The starting design was a 93-residue helical minibinder that lay with its first helix along the target, BglG from Lactococcus, while its second helix touched one edge of the site. BglG is the antiterminator of the bgl operon, and the sequence used here may be just one domain of it.

Target: MSDESNGFKKAKLVSSIINLVKYASMCELNTASIHYNRFLIHVRYFADRFFSNLLIDEADGLYKQMWHLYPIEMGIALRIAEYIMQTYQIKIPESELAYLGVHINRLIQYSSNGTKKGQILEK

Starting design: DKELVGRYLEKLSDMKQIRHKAKSPEVKRFIRRVLRKLLRALREFIESGKSPSEEELDEMFRRIIEEFLEEARRLGNEELVEAAEELLEVLAQ

A model of the two together, with the target as the first chain:
């Protein structure tokens, strides 16, 4: 019973994160690509830790460096954190946000490098 | 090179998941020690402003993990040896 309910909650959170990233990045995501599938796996890992109350709070200093390296992706990670705070009343540790930013960057960077942005919504 | 740094940060994330899945608290602590050194070394590259080559980052990560592998072998602790070898496998992918 509770495992099945947790599975639904995890799927809902994963879907919400994916949609947030798609909207915020304005990139066309290739759901068949290995980069998208790796992103999905990492978001599922995050959701597992989130609902298990096992989010990692490491004081590792990476968060500040991520803002210098990937400011756009960290902005998207903050929007995810804002959604989670509003929905679940839980603050996401900075180390978790840093790694979400990495995963978003890996996803978006592939979209820019491997897929042309010639698909414009005007048509 | 942001692309290269991003790839190695993703390797660190994969290694963090190995720590999370580990059942033994001793293995979890061991992997955390390795990850802390790997992250510190990568952060130092980022702060330096240098653009490390892939070979430089790979050698840096490999050398650190191999130091812990050697430590695990000196202890005769097969679980820690297996953990270090799993981290090397992530690095090699």
């Amino acid at each position: 019973m509770s495992d099945e309910s947790n599975g639904f909650k995890k799927a809902k959170l994963v879907s919400s994160i994916i949609n947030l990233v798609k909207y915020a990045s304005m990139c066309e995501l290739n759901t068949a690509s290995i980069h998208y599938n790796r992103f999905l796996i990492h978001v599922r890992y995050f959701a597992d830790r989130f609902f298990s109350n096992l989010l990692i709070d490491e004081a590792d200093g990476l968060y500040k460096q991520m803002w210098h390296l990937y400011p756009i992706e960290m902005g998207i990670a903050l929007r995810i954190a804002e959604y989670i705070m509003q929905t679940y009343q839980i603050k996401i540790p900075e180390s978790e946000l840093a790694y979400l930013g990495v995963h978003i960057n890996r996803l978006i960077q592939y979209s820019s490098n491997g897929t042309k942005k010639g698909q414009i919504l005007e048509k | 090179d942001k692309e290269l740094v991003g790839r190695y940060l993703e390797k660190l994330s994969d290694m963090k998941q190995i720590r999370h899945k580990a059942k033994s608290p001793e293995v979890k602590r061991f992997i955390r020690r390795v990850l802390r050194k790997l992250l510190r070394a990568l952060r130092e590259f980022i702060e330096s402003g240098k653009s490390p080559s892939e070979e430089e980052l790979d050698e840096m990560f490999r050398r650190i993990i191999e130091e812990f592998l050697e430590e695990a072998r000196r202890l005769g602790n097969e679980e820690l040896v297996e953990a270090a070898e799993e981290l090397l496998e992530v690095l090699a992918q």

On the binder's first helix, Glu3, Glu10 and Asp14 faced the target's Arg106 and Arg38, while Ser13 and Lys16 rested against its Tyr99. The second helix met the target between Asp60 and Leu69. All structures and binding effects here came from prediction, and none was measured. Each candidate was compared with its parent, the best design up to that point.

The first candidate carried Gln17His. In the first helix, Gln17 had leaned on the target's Tyr45 and hydrogen-bonded to its Arg49. Predicted binding was essentially unchanged, and the parent stayed. The histidine kept the Tyr45 contact but not the Arg49 bond, a loss perhaps offset by a new hydrogen bond from the binder's Ser13 to the target's His42.

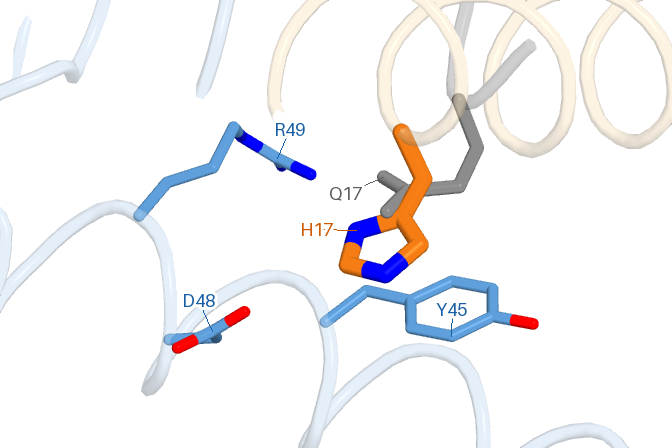
Gln17His near the target's Tyr45, Asp48 and Arg49, with the old side chain gray, the new one orange and target residues blue. In every panel, a dashed line is a polar contact in that particular model; some don't hold up in repeat predictions, and the text doesn't count them.

Next came Glu10Pro with Asp14Asn. Both acids had formed salt bridges with the target's Arg38, and Glu10 also paired with its Arg106 and Asp14 with its His42. Computed binding fell sharply. The binder could no longer be placed reliably, so there were no new contacts to read. Proline disrupts helices, and two negative charges had gone from beside the arginines, so either could have been responsible.

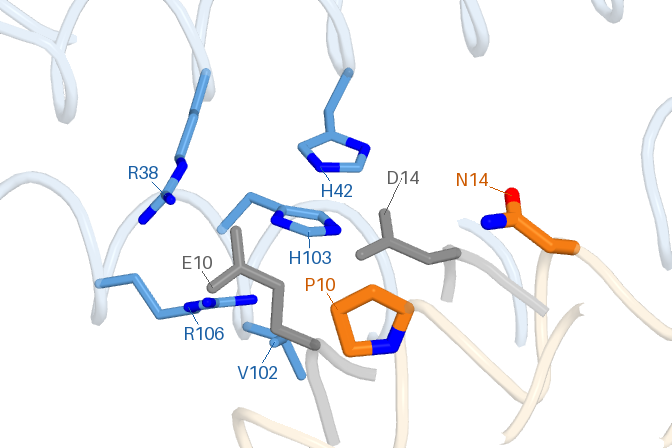
Glu10Pro and Asp14Asn with the target's Arg38, His42, His103 and Arg106.

Another candidate combined Glu10Gln, at the acid between those arginines, with Lys16Leu, where the lysine had lain against the target's Tyr99. It ranked far below the parent. The glutamine hydrogen-bonded to the target's His103 and Arg106, and the leucine touched its Ile56 and Tyr99. Neutral hydrogen bonds were probably a poor exchange for salt bridges, though the leucine may have shared the blame.

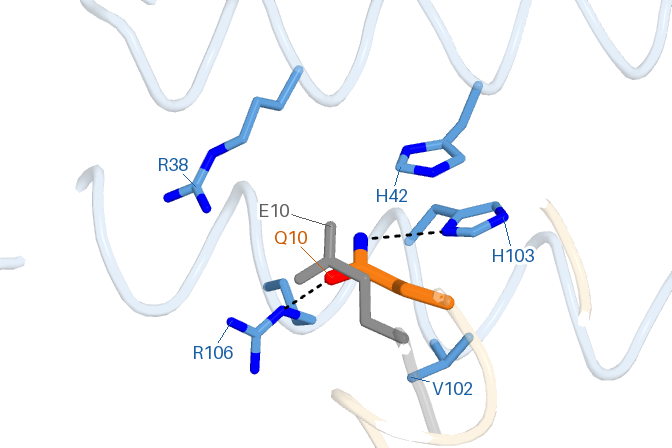
Glu10Gln among the target's Arg38, His42, His103 and Arg106.

Lys2Leu and Lys16Phe were tried together. Near the binder's N-terminus, Lys2 had touched the target's Leu69 and hydrogen-bonded to its backbone, while Lys16 sat on its Tyr99. The pair underperformed in silico. Leu2 met the target's Leu69 and Tyr70, and Phe16 spread across Ile56, Glu58 and Tyr99. The added nonpolar contact apparently did not repay the loss of the hydrogen bond and positive charges.

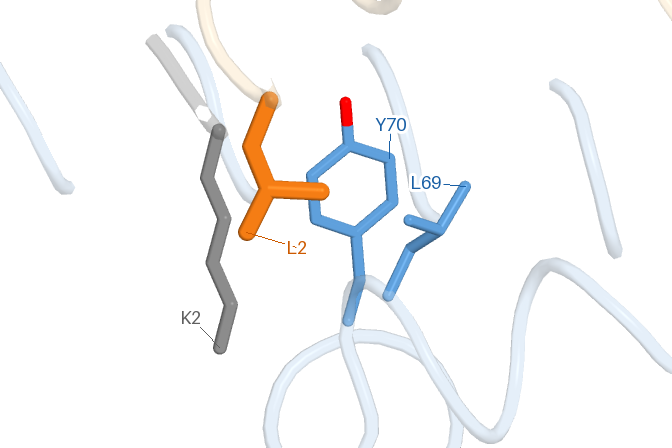
Lys2Leu beside the target's Leu69 and Tyr70.

Lys2Met changed the same Leu69 contact, accompanied by Ser13Asn, whose serine had nestled against the target's Tyr99 and hydrogen-bonded to its His103. Predicted binding was greatly reduced. Methionine, like leucine, could not bond to the Leu69 backbone. The asparagine kept the His103 bond but pressed against the target's His42, Tyr99 and His103, so crowding was another possible cause.

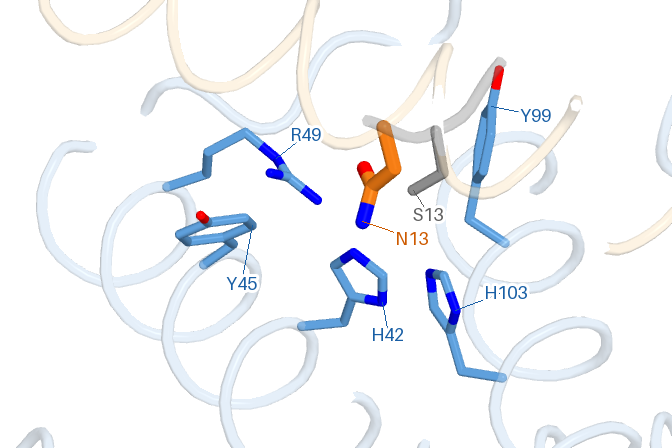
Ser13Asn with the target's His42, Tyr45, Tyr99 and His103.

The following candidate paired Leu12Val with Lys16Arg. Leu12 had only grazed the target's Tyr99, while Lys16 lay against it. Computed binding went up, and this became the parent. Val12 now sat against Tyr99, and Arg16 added contact with the target's Ile56 and a salt bridge to its Glu96, despite coming near its positive Arg49. A closer fit around the tyrosine and the new charge pair were both plausible contributors.

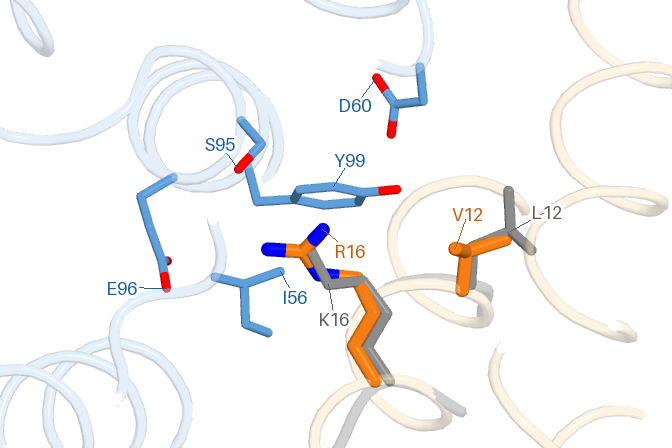
Leu12Val and Lys16Arg near the target's Ile56, Glu96 and Tyr99.

Arg43Glu arrived with Gln93Phe. In the second helix, Arg43 had hydrogen-bonded to the backbone of the target's Asp60 and lain along its Gly61 and Gln65, whereas the C-terminal Gln93 had no lasting partner. The candidate ranked level with the parent and was set aside. Glu43 only brushed the target's Gln65, and Phe93 its Arg38. The contacts did not explain why losing the arginine cost so little.

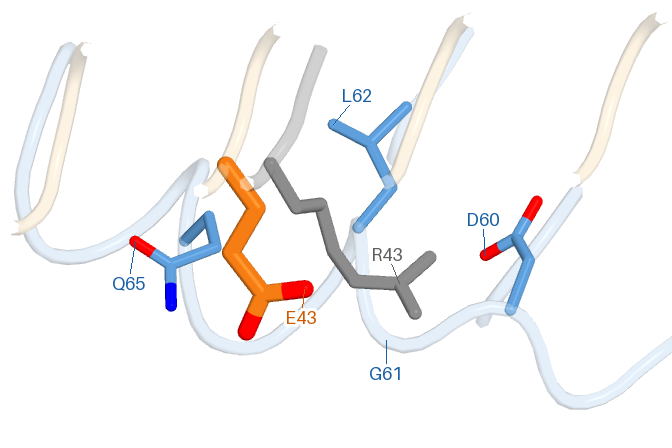
Arg43Glu beside the target's Asp60, Gly61, Leu62 and Gln65.

Arg43Ala then changed that same arginine, with its hold on the target's Asp60, Gly61 and Gln65, on its own. Predicted binding was reduced. Alanine made no sustained contact with the target. Since the glutamate candidate had held level, positive charge did not seem essential here. A longer side chain may have been enough, or Phe93 may have masked a loss.

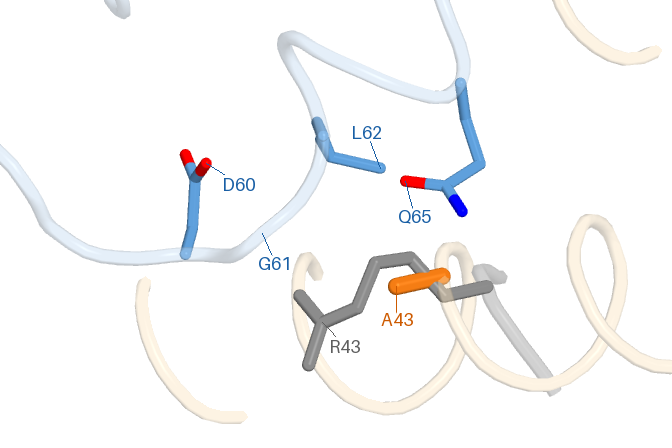
Arg43Ala with the target's Asp60, Gly61, Leu62 and Gln65.

Glu3Ile and Arg7Met altered the early turns of the first helix. Glu3 had formed a salt bridge with the target's Arg106 and contacted its Gln109 and Tyr110, while Arg7 lay against Arg106 despite their matching charges. Computed binding hardly moved, and neither substitution was kept. Ile3 only skimmed those residues, and Met7 stayed against Arg106. Relief from repulsion may have balanced the lost salt bridge.

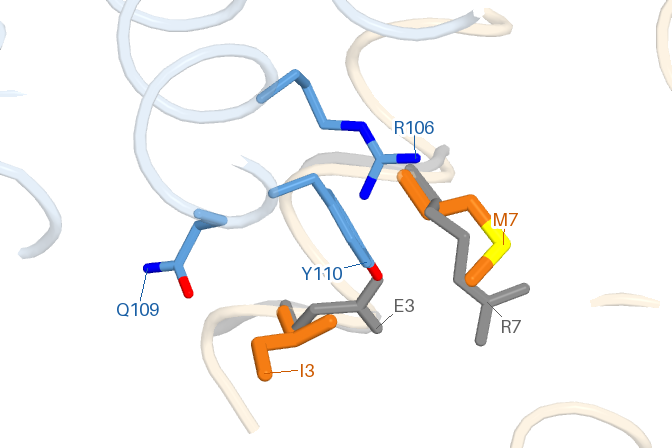
Glu3Ile and Arg7Met facing the target's Arg106, Gln109 and Tyr110.

Glu3Gln with Arg7Ser gave the same two neighbors of the target's Arg106 neutral, polar side chains. This version also performed about like the parent in silico, and the parent stayed. Gln3 hydrogen-bonded to the target's Tyr110 and, through its backbone, to Arg106, which Ser7 scarcely reached. Again, removing both charges together appeared to be tolerated.

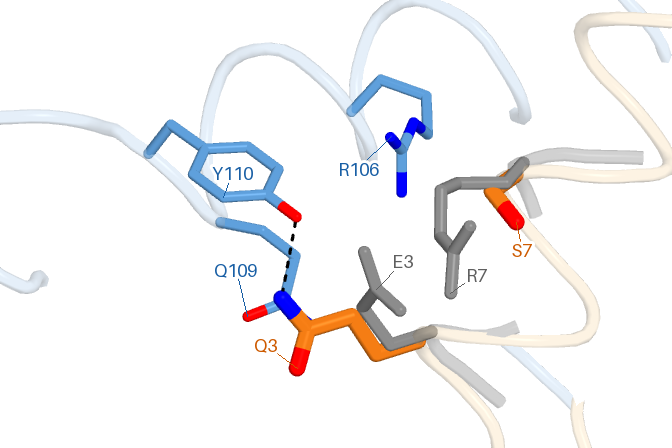
Glu3Gln and Arg7Ser near the target's Arg106, Gln109 and Tyr110.

Ser13His replaced only the serine that touched the target's Tyr99 and hydrogen-bonded to its His103. The candidate ranked lower. The ring met both residues but made no hydrogen bond, and the binder's Leu9, His20 and Arg43 each lost some contact. Together with the asparagine candidate, this suggested a tight spot where a larger side chain unsettled the wider interface.

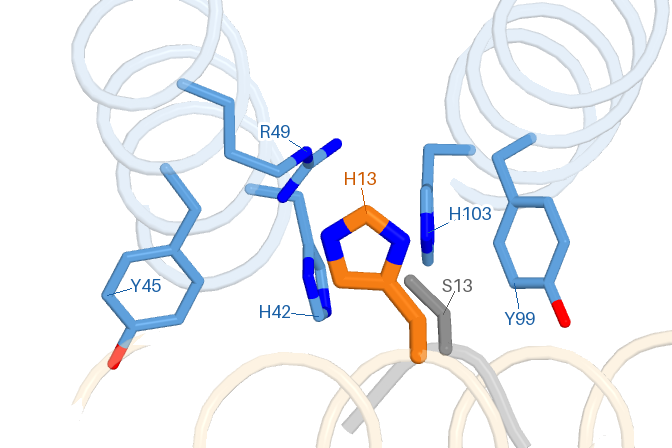
Ser13His among the target's His42, Tyr45, Tyr99 and His103.

Gln93Asn shortened the binder's C-terminal side chain, which had no consistent contact with the target. Predicted binding was about the same, and the substitution was dropped. The asparagine found no partner either, as might be expected so far out on the periphery.

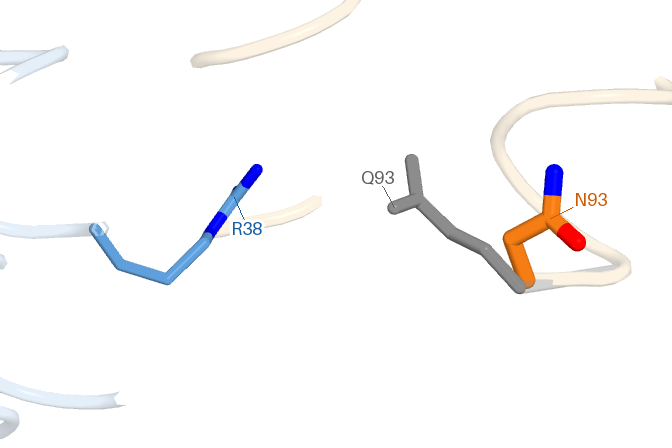
Gln93Asn with the target's Arg38.

Gln17His returned, now alongside Glu47Lys. Gln17 had contacted the target's Tyr45 and Arg49, and Glu47, in the second helix, had hydrogen-bonded to its Gln65. The candidate outperformed the parent in silico and took its place. His17 lay against the target's His42 and Tyr45 and hydrogen-bonded to His42 and Arg49. The binder's Lys21 also engaged Tyr45, while Lys47 only grazed Gln65. The network around the histidine looked helpful, but Gln17His alone had been neutral in the starting design, so Lys47 or the intervening substitutions may have mattered too.

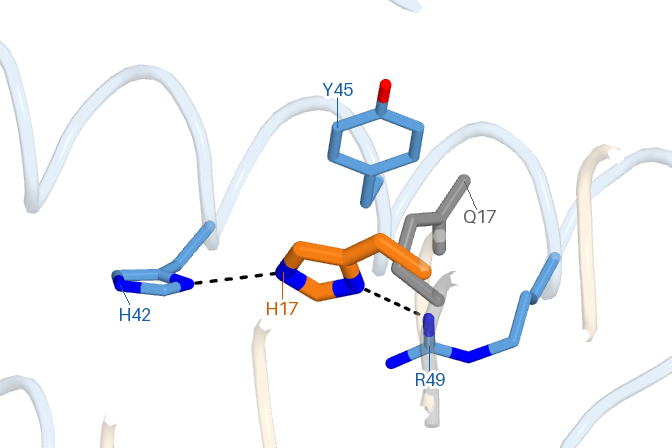
Gln17His beside the target's His42, Tyr45 and Arg49.

Glu10Trp was paired with Lys47Ser. Glu10 had bridged the target's Arg38 and Arg106 and hydrogen-bonded to its His42, while Lys47 had little more than brushed its Gln65. Computed binding dropped steeply. The tryptophan lay toward the target's Asn105, Arg106, Gln109 and Tyr110, and the binder's Glu3 lost its salt bridge as well. Ser47 remained marginal, making the loss of the acid the likelier cause.

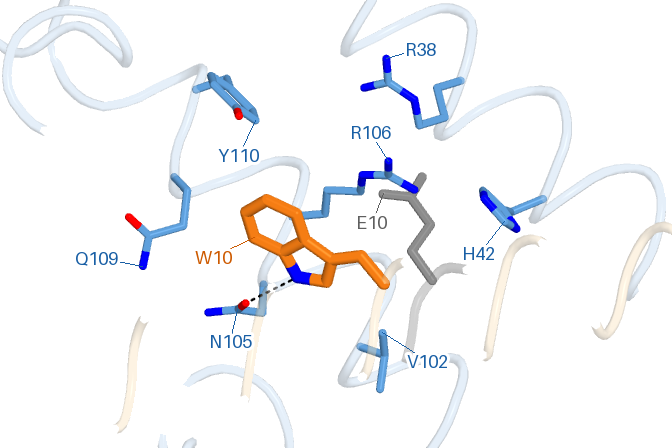
Glu10Trp with the target's Arg38, His42, Asn105, Arg106, Gln109 and Tyr110.

Glu3Asp shortened the acid that paired with the target's Arg106 and hydrogen-bonded to its Tyr110. The ranking was little changed, so the parent stood. Aspartate preserved both interactions, suggesting that side-chain length mattered little here.

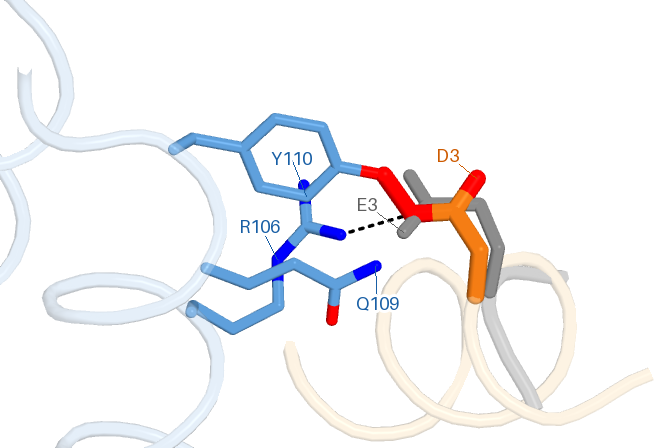
Glu3Asp near the target's Arg106, Gln109 and Tyr110.

Leu39Gly removed a second-helix side chain that had rested on the target's Asp60 and Leu62. Predicted binding improved, and the glycine was carried forward. It hardly touched either residue, but the binder's Leu9 gained contact with the target's Met66, Lys2 with Tyr70, and Ser13 with His42, while a few other contacts lapsed. Glycine usually weakens a helix, yet here removing bulk may have let the binder settle more favorably.

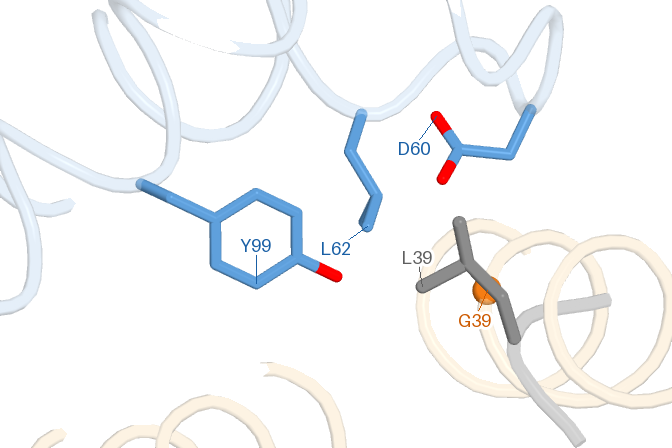
Leu39Gly beside the target's Asp60, Leu62 and Tyr99.

Arg19Phe and Ile46Phe put an aromatic ring on each helix. Arg19 had formed a salt bridge with the target's Glu58, and Ile46 had lain against its Gln65 and Leu69. The candidate underperformed badly in silico. Phe19 touched the target's Ile56, and Phe46 reached Leu62 and Met66 too. However, both Arg19 and the binder's Arg16 lost their bridges to Glu58. That loss, or crowding by Phe46, probably outweighed the added contact.

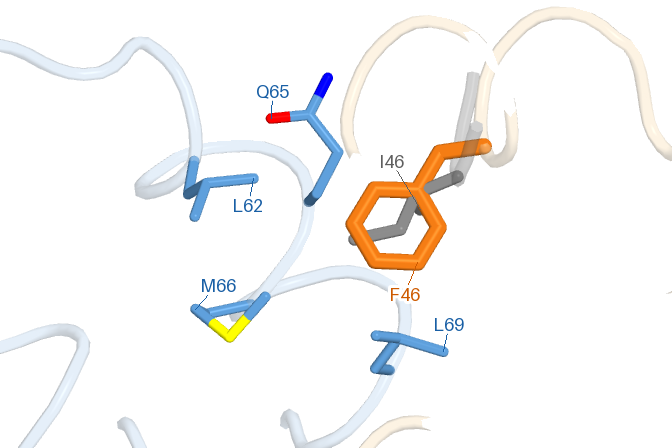
Ile46Phe against the target's Leu62, Gln65, Met66 and Leu69.

His17Phe exchanged one ring for another where the histidine had touched the target's Tyr45 and hydrogen-bonded to its His42. Predicted binding was much reduced. Phenylalanine kept only Tyr45, and the binder's Glu10 lost His42 while Lys21 lost Tyr45. With both glutamine and histidine tolerated here, a bulkier, nonpolar ring seemed to disrupt the surrounding polar network.

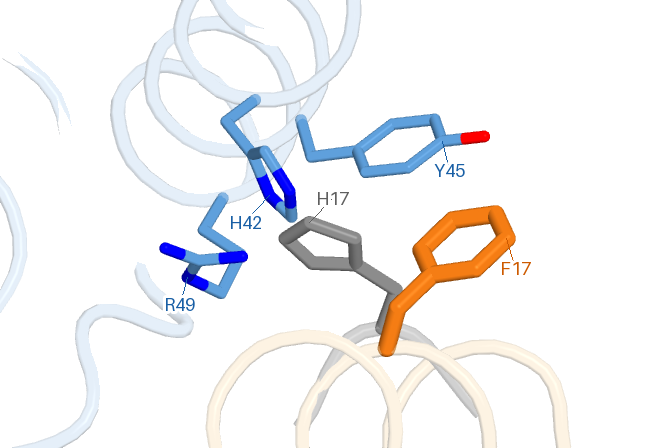
His17Phe with the target's His42, Tyr45 and Arg49.

Asp14His came with His20Met. Asp14 had paired with the target's Arg38, while His20 lay among its Tyr45, Asp48, Arg49 and Leu54 and hydrogen-bonded to Asp48. Computed binding went down. His14 touched the target's Tyr45, and Met20 met Arg49, Leu54 and Ile56. Each substitution gave up a polar interaction, so either could have caused the decline.

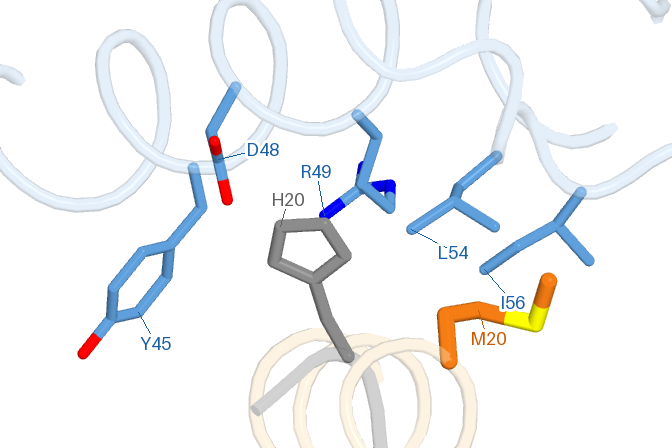
His20Met among the target's Tyr45, Asp48, Arg49, Leu54 and Ile56.

The best design overall was the Leu39Gly candidate, which also carried Leu12Val, Lys16Arg, Gln17His and Glu47Lys. It ranked far above the starting design, and its interface was predicted with confidence.

Final design: DKELVGRYLEKVSDMRHIRHKAKSPEVKRFIRRVLRKLGRALREFIKSGKSPSEEELDEMFRRIIEEFLEEARRLGNEELVEAAEELLEVLAQ

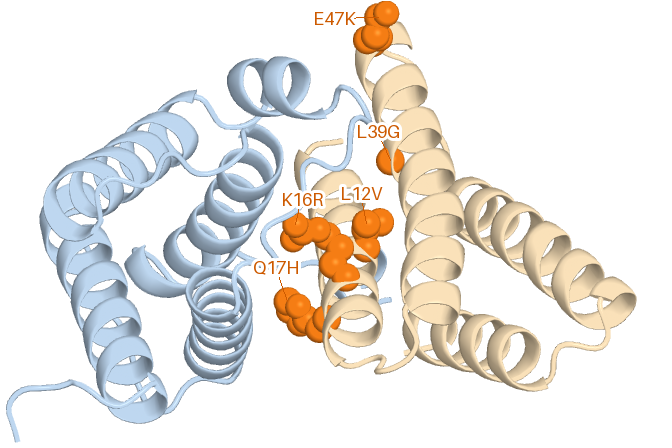
The final complex, with the target pale blue, the binder pale orange and side chains that differ from the start shown as orange spheres.

Against this target, the predictions favored a first helix that matched the charges along its path. At binder position 10, that meant glutamate between the target's Arg38 and Arg106, with aspartate at 14 supporting it. They favored arginines at 16 and 19 toward the target's Glu96 and Glu58, valine at 12 against Tyr99, lysine at 2 by the Leu69 backbone, and histidine at 20 by Asp48. These preferences came from paired substitutions and were therefore less certain. Leucine at 9, never varied, supplied nonpolar contact with the target's Leu62, Met66 and Val102.

Single substitutions gave clearer guidance. The predictions favored a small serine at binder position 13 by the target's His103, a polar residue such as histidine at 17 by His42 and Tyr45, glycine over leucine at 39, and arginine over alanine at 43. Positions 3, 7 and 93 accepted the changes tried. What the predictions argued against was removing the acid at 10, enlarging position 13, or trading well-placed polar side chains for larger nonpolar ones, even when those touched more of the target.